The target was an N-acetyltransferase domain-containing protein.

Target sequence: MEIKLYEKQYFDQLCVVMDMARMQELKSENLEPVFVALKEAPYLEYFLSCKIYVAIKKGRLVGFIGFKPGKIEFIYIDPNEQNKGIATKLMEKVITELQRPIRLEVFTNNEQAKALYEKFGFQTIETIIENWSDEYPVKFSQDTMELR

Starting binder sequence: GELSPGQRRLKEERERRRRIVKPYVRKYVVELARKAGFSQKDAEAFYEELDRAGIIDFILKLWVRA

Predicted complex (target, then binder):
Amino acid sequence: MEIKLYEKQYFDQLCVVMDMARMQELKSENLEPVFVALKEAPYLEYFLSCKIYVAIKKGRLVGFIGFKPGKIEFIYIDPNEQNKGIATKLMEKVITELQRPIRLEVFTNNEQAKALYEKFGFQTIETIIENWSDEYPVKFSQDTMELR
Amino acid sequence: GELSPGQRRLKEERERRRRIVKPYVRKYVVELARKAGFSQKDAEAFYEELDRAGIIDFILKLWVRA
Repeated sequence: MEIKLYEKQYFDQLCVVMDMARMQELKSENLEPVFVALKEAPYLEYFLSCKIYVAIKKGRLVGFIGFKPGKIEFIYIDPNEQNKGIATKLMEKVITELQRPIRLEVFTNNEQAKALYEKFGFQTIETIIENWSDEYPVKFSQDTMELR
Repeated sequence: GELSPGQRRLKEERERRRRIVKPYVRKYVVELARKAGFSQKDAEAFYEELDRAGIIDFILKLWVRA
């Protein structure tokens, strides 16, 4: 498995992995109605403005991590390739590159992701509960975690 | 209770980060309206209506997470 910088040639594969992993994430939070495919997302340009490493296994993209100074913005693994150490390798790559402190946001109930971040030394520094809107008062909860 | 000073600072930082992303969302919405046949002025007015209705802030609250 090779970890390398994102290139435009990976865009379609990245979108496929993102959409699968994001739907999995949103289903676990009962937020399926807010799903938008990455290619159609209003935040696509910001998403691509991040520095991105991709994990390549036998020519296939199996995961990626996006970040900015002091912040890990996203990490997604192909649902069929999870629990194989891919997220660990991506985290290792980024953590050695970023200056401390490093922060991330994660859904409060994503125990698997939080366990991974805790193994790297991240600690929850804030938990918030927010409503989606006044008209659609579905609540969600997220943690801010920090590695000092 | 009330937010501690540290909690207030984290809330402000989170809100500031959402404001950093908001111009990208605006650009996307305006471009989409232009493709649908809106004038530039009408496309911008459409975005402002969505923003006033809280729809843009709603999208920003559900930005991707790690």

All structures and outcomes here were computed, so they describe predicted interface quality and have no support from experiment.

The first variant combined Y28W in the binder's first helix with V64P in its C-terminal loop, and the predicted effect was strongly positive. W28 traded tyrosine's hydrogen bond to the backbone of target E40 for contact with A41, while staying against P42. P64 kept valine's contacts with target M18, Y43 and F74 and added F47 and Y76. Proline may have suited this aromatic pocket while stiffening the loop, although neither mutation was tested alone. Both entered the baseline.

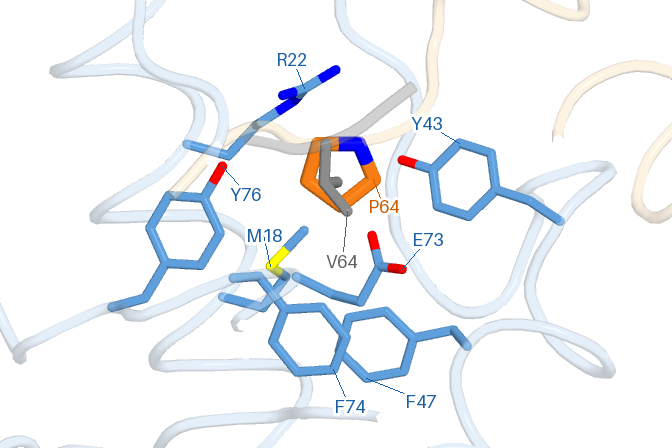
V64P among target M18, Y43, F47, F74 and Y76, with the old side chain in gray, the new one in orange and target residues in blue. Throughout, dashed lines are the polar contacts of just the one model drawn; the discussion ignores those that don't recur across predictions.

K41E, in the second helix, had an essentially neutral predicted effect and was not kept. Neither side chain made lasting contact with the target, which probably explained why reversing the charge mattered so little.

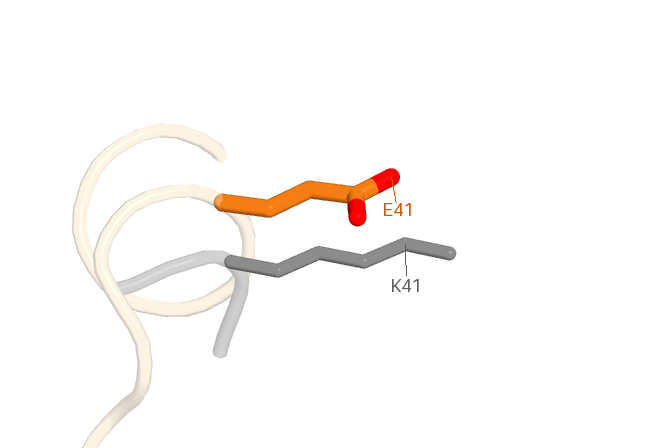
K41E, with no target residue near enough to be drawn.

For R9E and Y24F, both in the first helix, the predicted effect was positive. R9 had no stable partner in the baseline, whereas E9 just reached target R103, placing a negative charge near a positive one. F24 lay against target E45 and Y46 as tyrosine had, suggesting that the hydroxyl was dispensable. The better charge match was a plausible cause, but the two contributions could not be separated. Both mutations were carried forward.

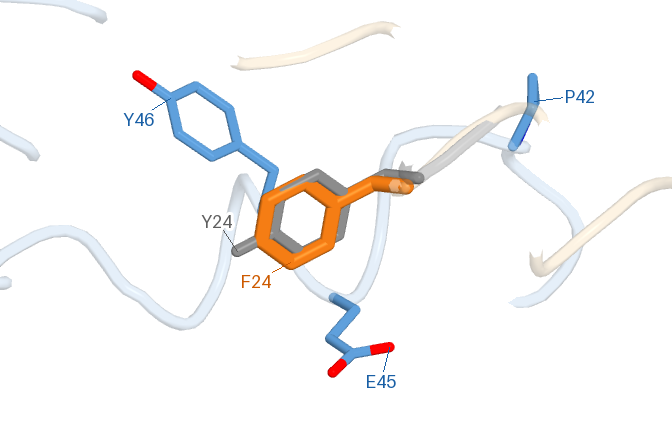
Y24F beside target P42, E45 and Y46.

Pairing F24L in the first helix with P64S in the terminal loop gave a strongly negative predicted effect, and the baseline stood. The binder could not be placed reliably on the target, so its new contacts were unknown. The mutations removed an aromatic ring from beside target E45 and Y46 and put a flexible, polar residue where proline had filled a hydrophobic pocket. Either could have been responsible.

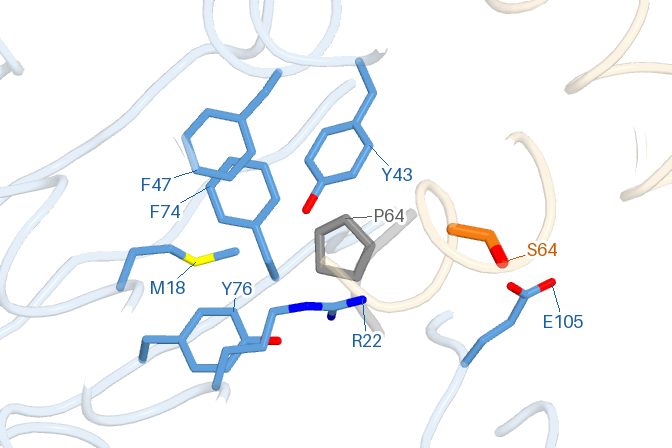
P64S, with the variant laid onto the earlier design's pose, among target M18, Y43, F47, F74 and Y76.

The predicted effect of R65I, in the terminal loop, was negative. Isoleucine kept the contacts with target E105, V106 and F107, removed a positive charge from near target R22, and made a backbone hydrogen bond to target Y76. However, arginine's hydrogen bond to target Q142 disappeared, along with some packing by binder V25 and W63. A long side chain with a polar tip seemed to suit this site, and R65 stayed.

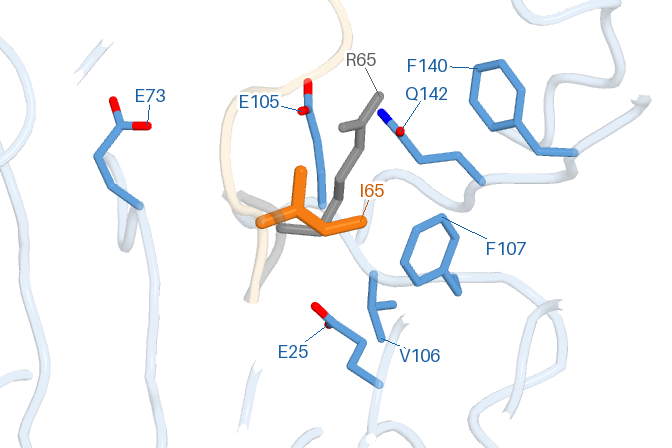
R65I near target E105, V106, F107 and Q142.

P64W and R65H changed adjacent loop residues, with a strongly negative predicted effect. W64 reached target Y46 and hydrogen-bonded to E73, but gave up proline's packing against M18 and Y76. H65 retained a hydrogen bond to target Q142. Further away, binder K27 lost its salt bridge to target E45, and binder F58 its backbone hydrogen bond to target W132. The bulky tryptophan may have shifted the binder's seating, though histidine could also have contributed. Neither was kept.

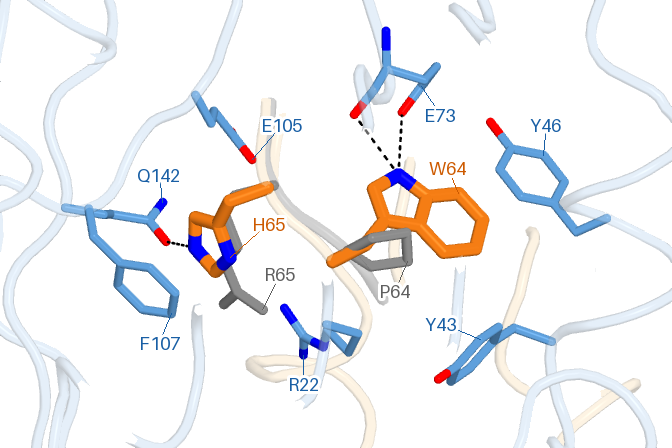
P64W and R65H with target Y43, Y46, E73, E105, F107 and Q142.

With R14V in the first helix and K61F in the third, the predicted effect was strongly negative, and the pair was dropped. No dependable model of the complex emerged. In the baseline, R14 formed a salt bridge with target E126 and rested on I128, while K61 lay against target W132 and F140 and hydrogen-bonded to the W132 backbone. Hydrophobic replacements presumably served these partly polar sites poorly, but the share of each was unknown.

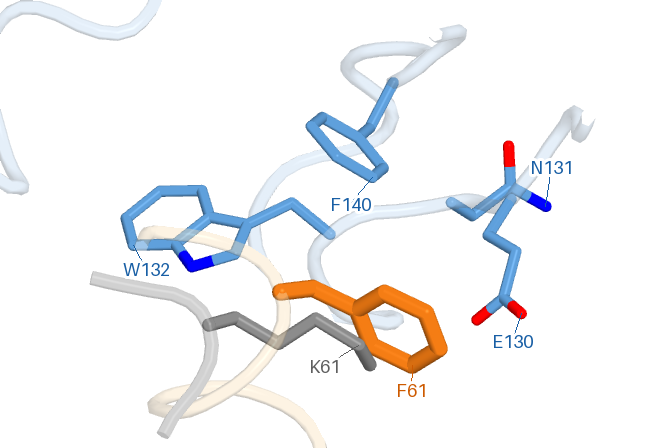
K61F beside target E130, N131, W132 and F140.

L10R and R17K, both in the first helix, together had a negative predicted effect. R10 stayed against target I125 and E126 and gained a salt bridge to the latter, but lost leucine's contact with R103. K17 kept the salt bridge to target E105 and lost the one to E73. Lysine may have been less able than arginine to span two acids, or R10 may have been unwelcome near target R103. The baseline was unchanged.

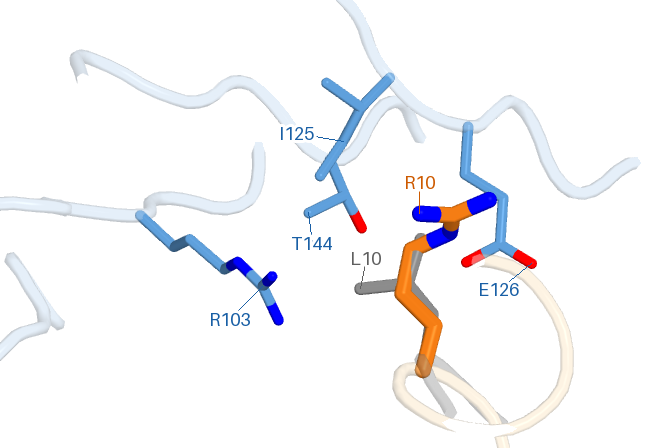
L10R near target R103, I125, E126 and T144.

The first-helix mutation R14Y produced a large negative predicted effect and was discarded. Tyrosine still touched target I128 but could not replace the salt bridge to E126, and binder I20, V25 and W63 also lost some packing. Because this mutation came alone, it showed that position 14 mattered in the predictions, most likely through its positive charge.

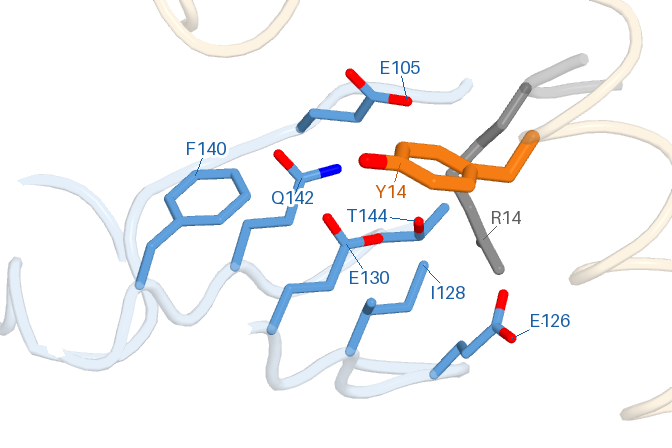
R14Y near target E126, I128 and E130.

For V21H, further along the first helix, the predicted effect was positive, and the variant became the baseline. Both residues contacted target Y46, though histidine's flat ring may have fitted the tyrosine better. Binder R17 and K27 gained packing against target K71 and E45, respectively. Binder W28 gained a hydrogen bond to the target E40 backbone, while binder I20, V25 and W63 lost contacts. Those last shifts had also accompanied R14Y, so the contacts did not clearly explain the improvement.

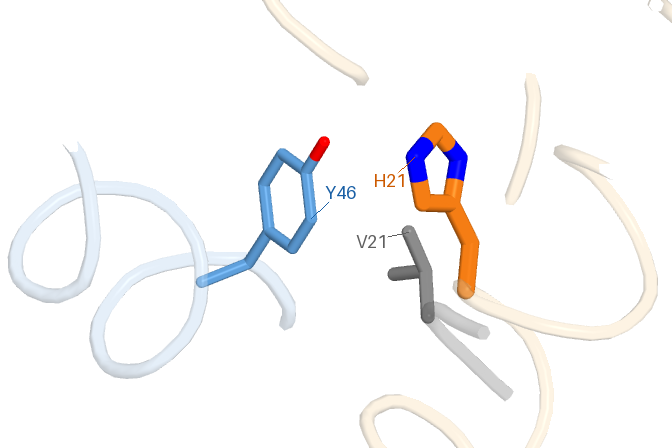
V21H beside target Y46.

Combining W28M in the first helix with A53V in the second had a strongly negative predicted effect. Methionine retained contact with target P42 but lost tryptophan's contact with A41 and its hydrogen bond to the E40 backbone. A53 had only grazed target E135, and V53 had no consistent partner. Losing the indole, a broad ring that can also donate a hydrogen bond, seemed the likelier cause, although valine is also less favorable than alanine in a helix. Neither mutation was retained.

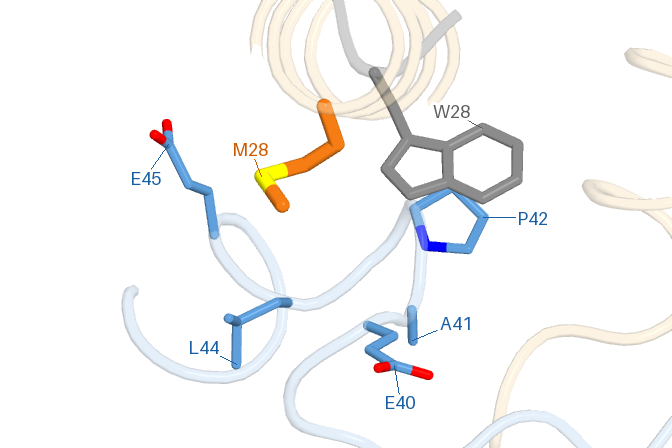
W28M beside target E40, A41 and P42.

The predicted effect of W63Q, in the terminal loop, was about neutral. Glutamine kept contact with target Y43 but not with P42 or Y46. Meanwhile, binder K61 gained a salt bridge to target E130, and binder K27 lost its packing against target E45. Either the large ring contributed less than its contacts suggested, or the new salt bridge compensated. The baseline kept W63.

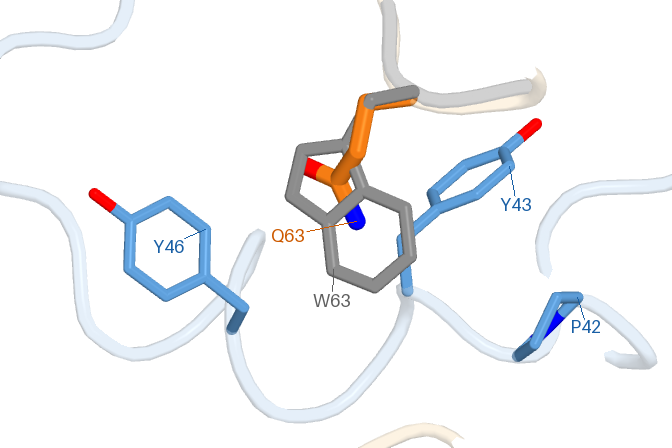
W63Q with target P42, Y43 and Y46.

K27R and W28K, neighbors in the first helix, gave a negative predicted effect and were set aside. R27 preserved the salt bridge to target E45 without lysine's packing against it. K28, like M28 before it, touched only target P42. Both variants lacking a ring at position 28 thus fared worse, consistent with a preference for an aromatic residue, though each carried a second mutation.

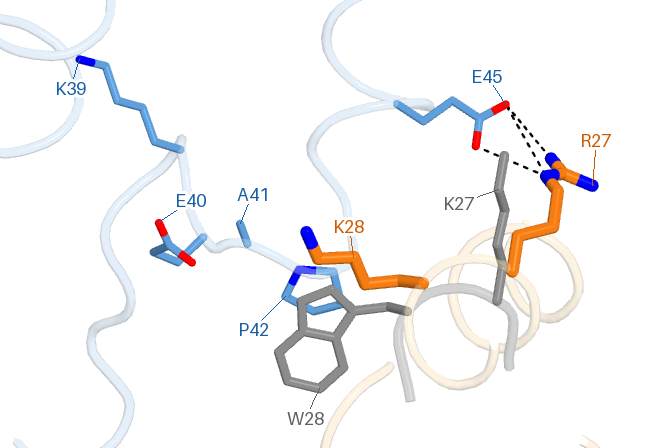
K27R and W28K near target E40, A41, P42 and E45.

When L62R in the third helix was paired with R65I in the loop, the predicted effect was strongly negative. R62 kept the backbone hydrogen bond to target R22 and the contact with V34, but exchanged P42 and Y43 for W132. I65 again lacked the hydrogen bond to target Q142, and binder F58 lost interactions with target W132 and Y136. R65I alone had cost less, albeit on an earlier baseline, suggesting that a charge in leucine's largely hydrophobic site added to the penalty. The baseline stood.

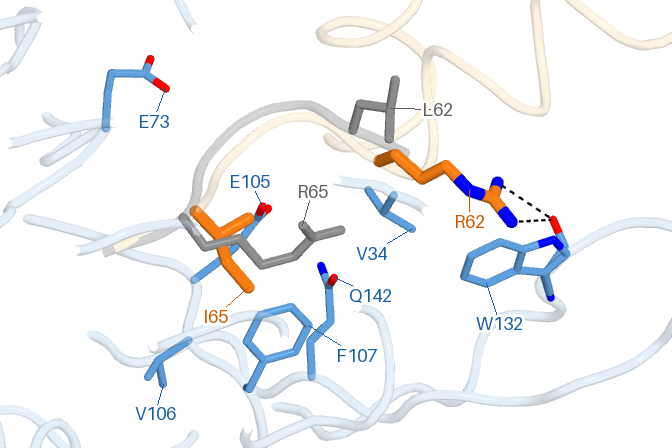
L62R and R65I with target V34, E105, F107, W132 and Q142.

The loop mutations P64V and R65S had a large negative predicted effect and were not adopted. The binder's placement was too uncertain for contacts to be read. Valine lacked proline's backbone constraint, and serine was probably too short to reproduce arginine's contacts with target E105, F107 and Q142. The starting design had docked with V64, so valine alone seemed an incomplete explanation.

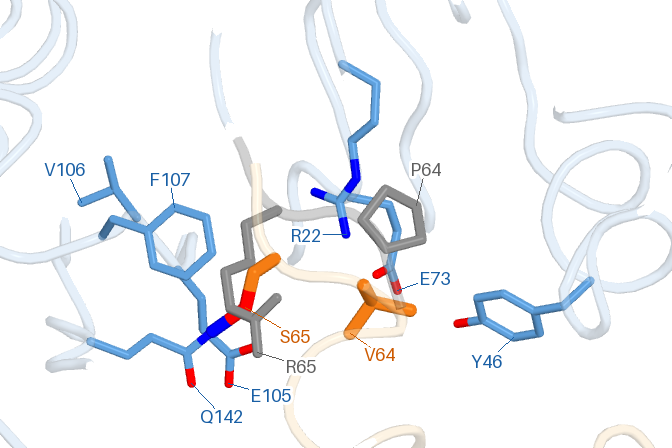
P64V and R65S near target R22, E73, E105, F107 and Q142.

F58H, in the third helix, made no appreciable predicted difference. Histidine stayed against target S133 but lost the packing with W132 and Y136 and the backbone hydrogen bond to W132. Binder K61 gained a salt bridge to target E130 and a hydrogen bond to the N131 backbone, which may have offset those losses. F58 remained in the baseline.

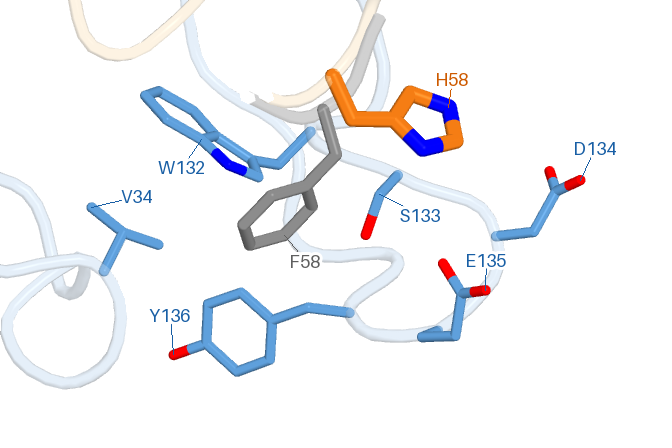
F58H beside target W132, S133 and Y136.

The best design overall carried R9E, V21H, Y24F, Y28W and V64P. It ranked far above the starting design, and its interface was predicted with confidence.

Best binder sequence: GELSPGQRELKEERERRRRIHKPFVRKWVVELARKAGFSQKDAEAFYEELDRAGIIDFILKLWPRA

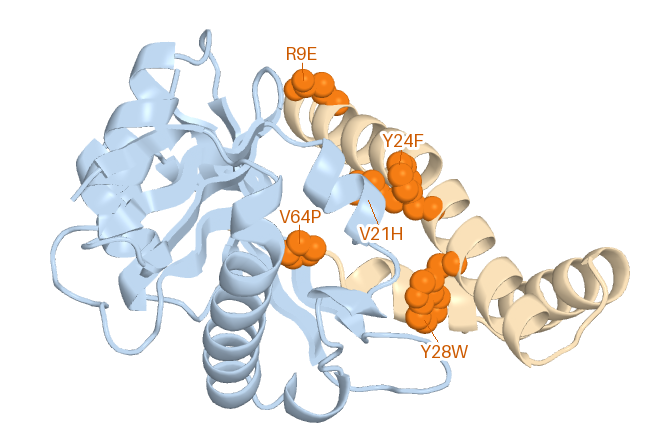
The whole final complex, with the target in pale blue, the binder in pale orange and the side chains that differ from the start as orange spheres.

Along the binder's first helix, the predictions favored complementary charges followed by rings. R14, opposite target E126, had the clearest support among the charges. Binder E9, R17 and K27 paired with target R103, E73 and E45, respectively, and binder L10 lay against target I125, though all four were tested only in double mutations. The favored rings were H21 and F24 against target Y46, and W28 against target E40 to P42; only H21 was tested alone.

At the binder's other end, the predictions favored K61 by target W132, a hydrophobic L62 against target V34, P42 and Y43, a compact P64 in the pocket of target M18, Y43, F74 and Y76, and a long, polar R65 reaching target Q142. Binder positions 41, 58 and 63 each tolerated the one polar replacement tried. The changes to avoid were removing the charge at 14 or the arginine at 65 and, on the weaker evidence of paired mutations, losing the ring at 24 or 28, placing an aromatic residue at 61 or a positive charge at 62, and replacing the proline at 64.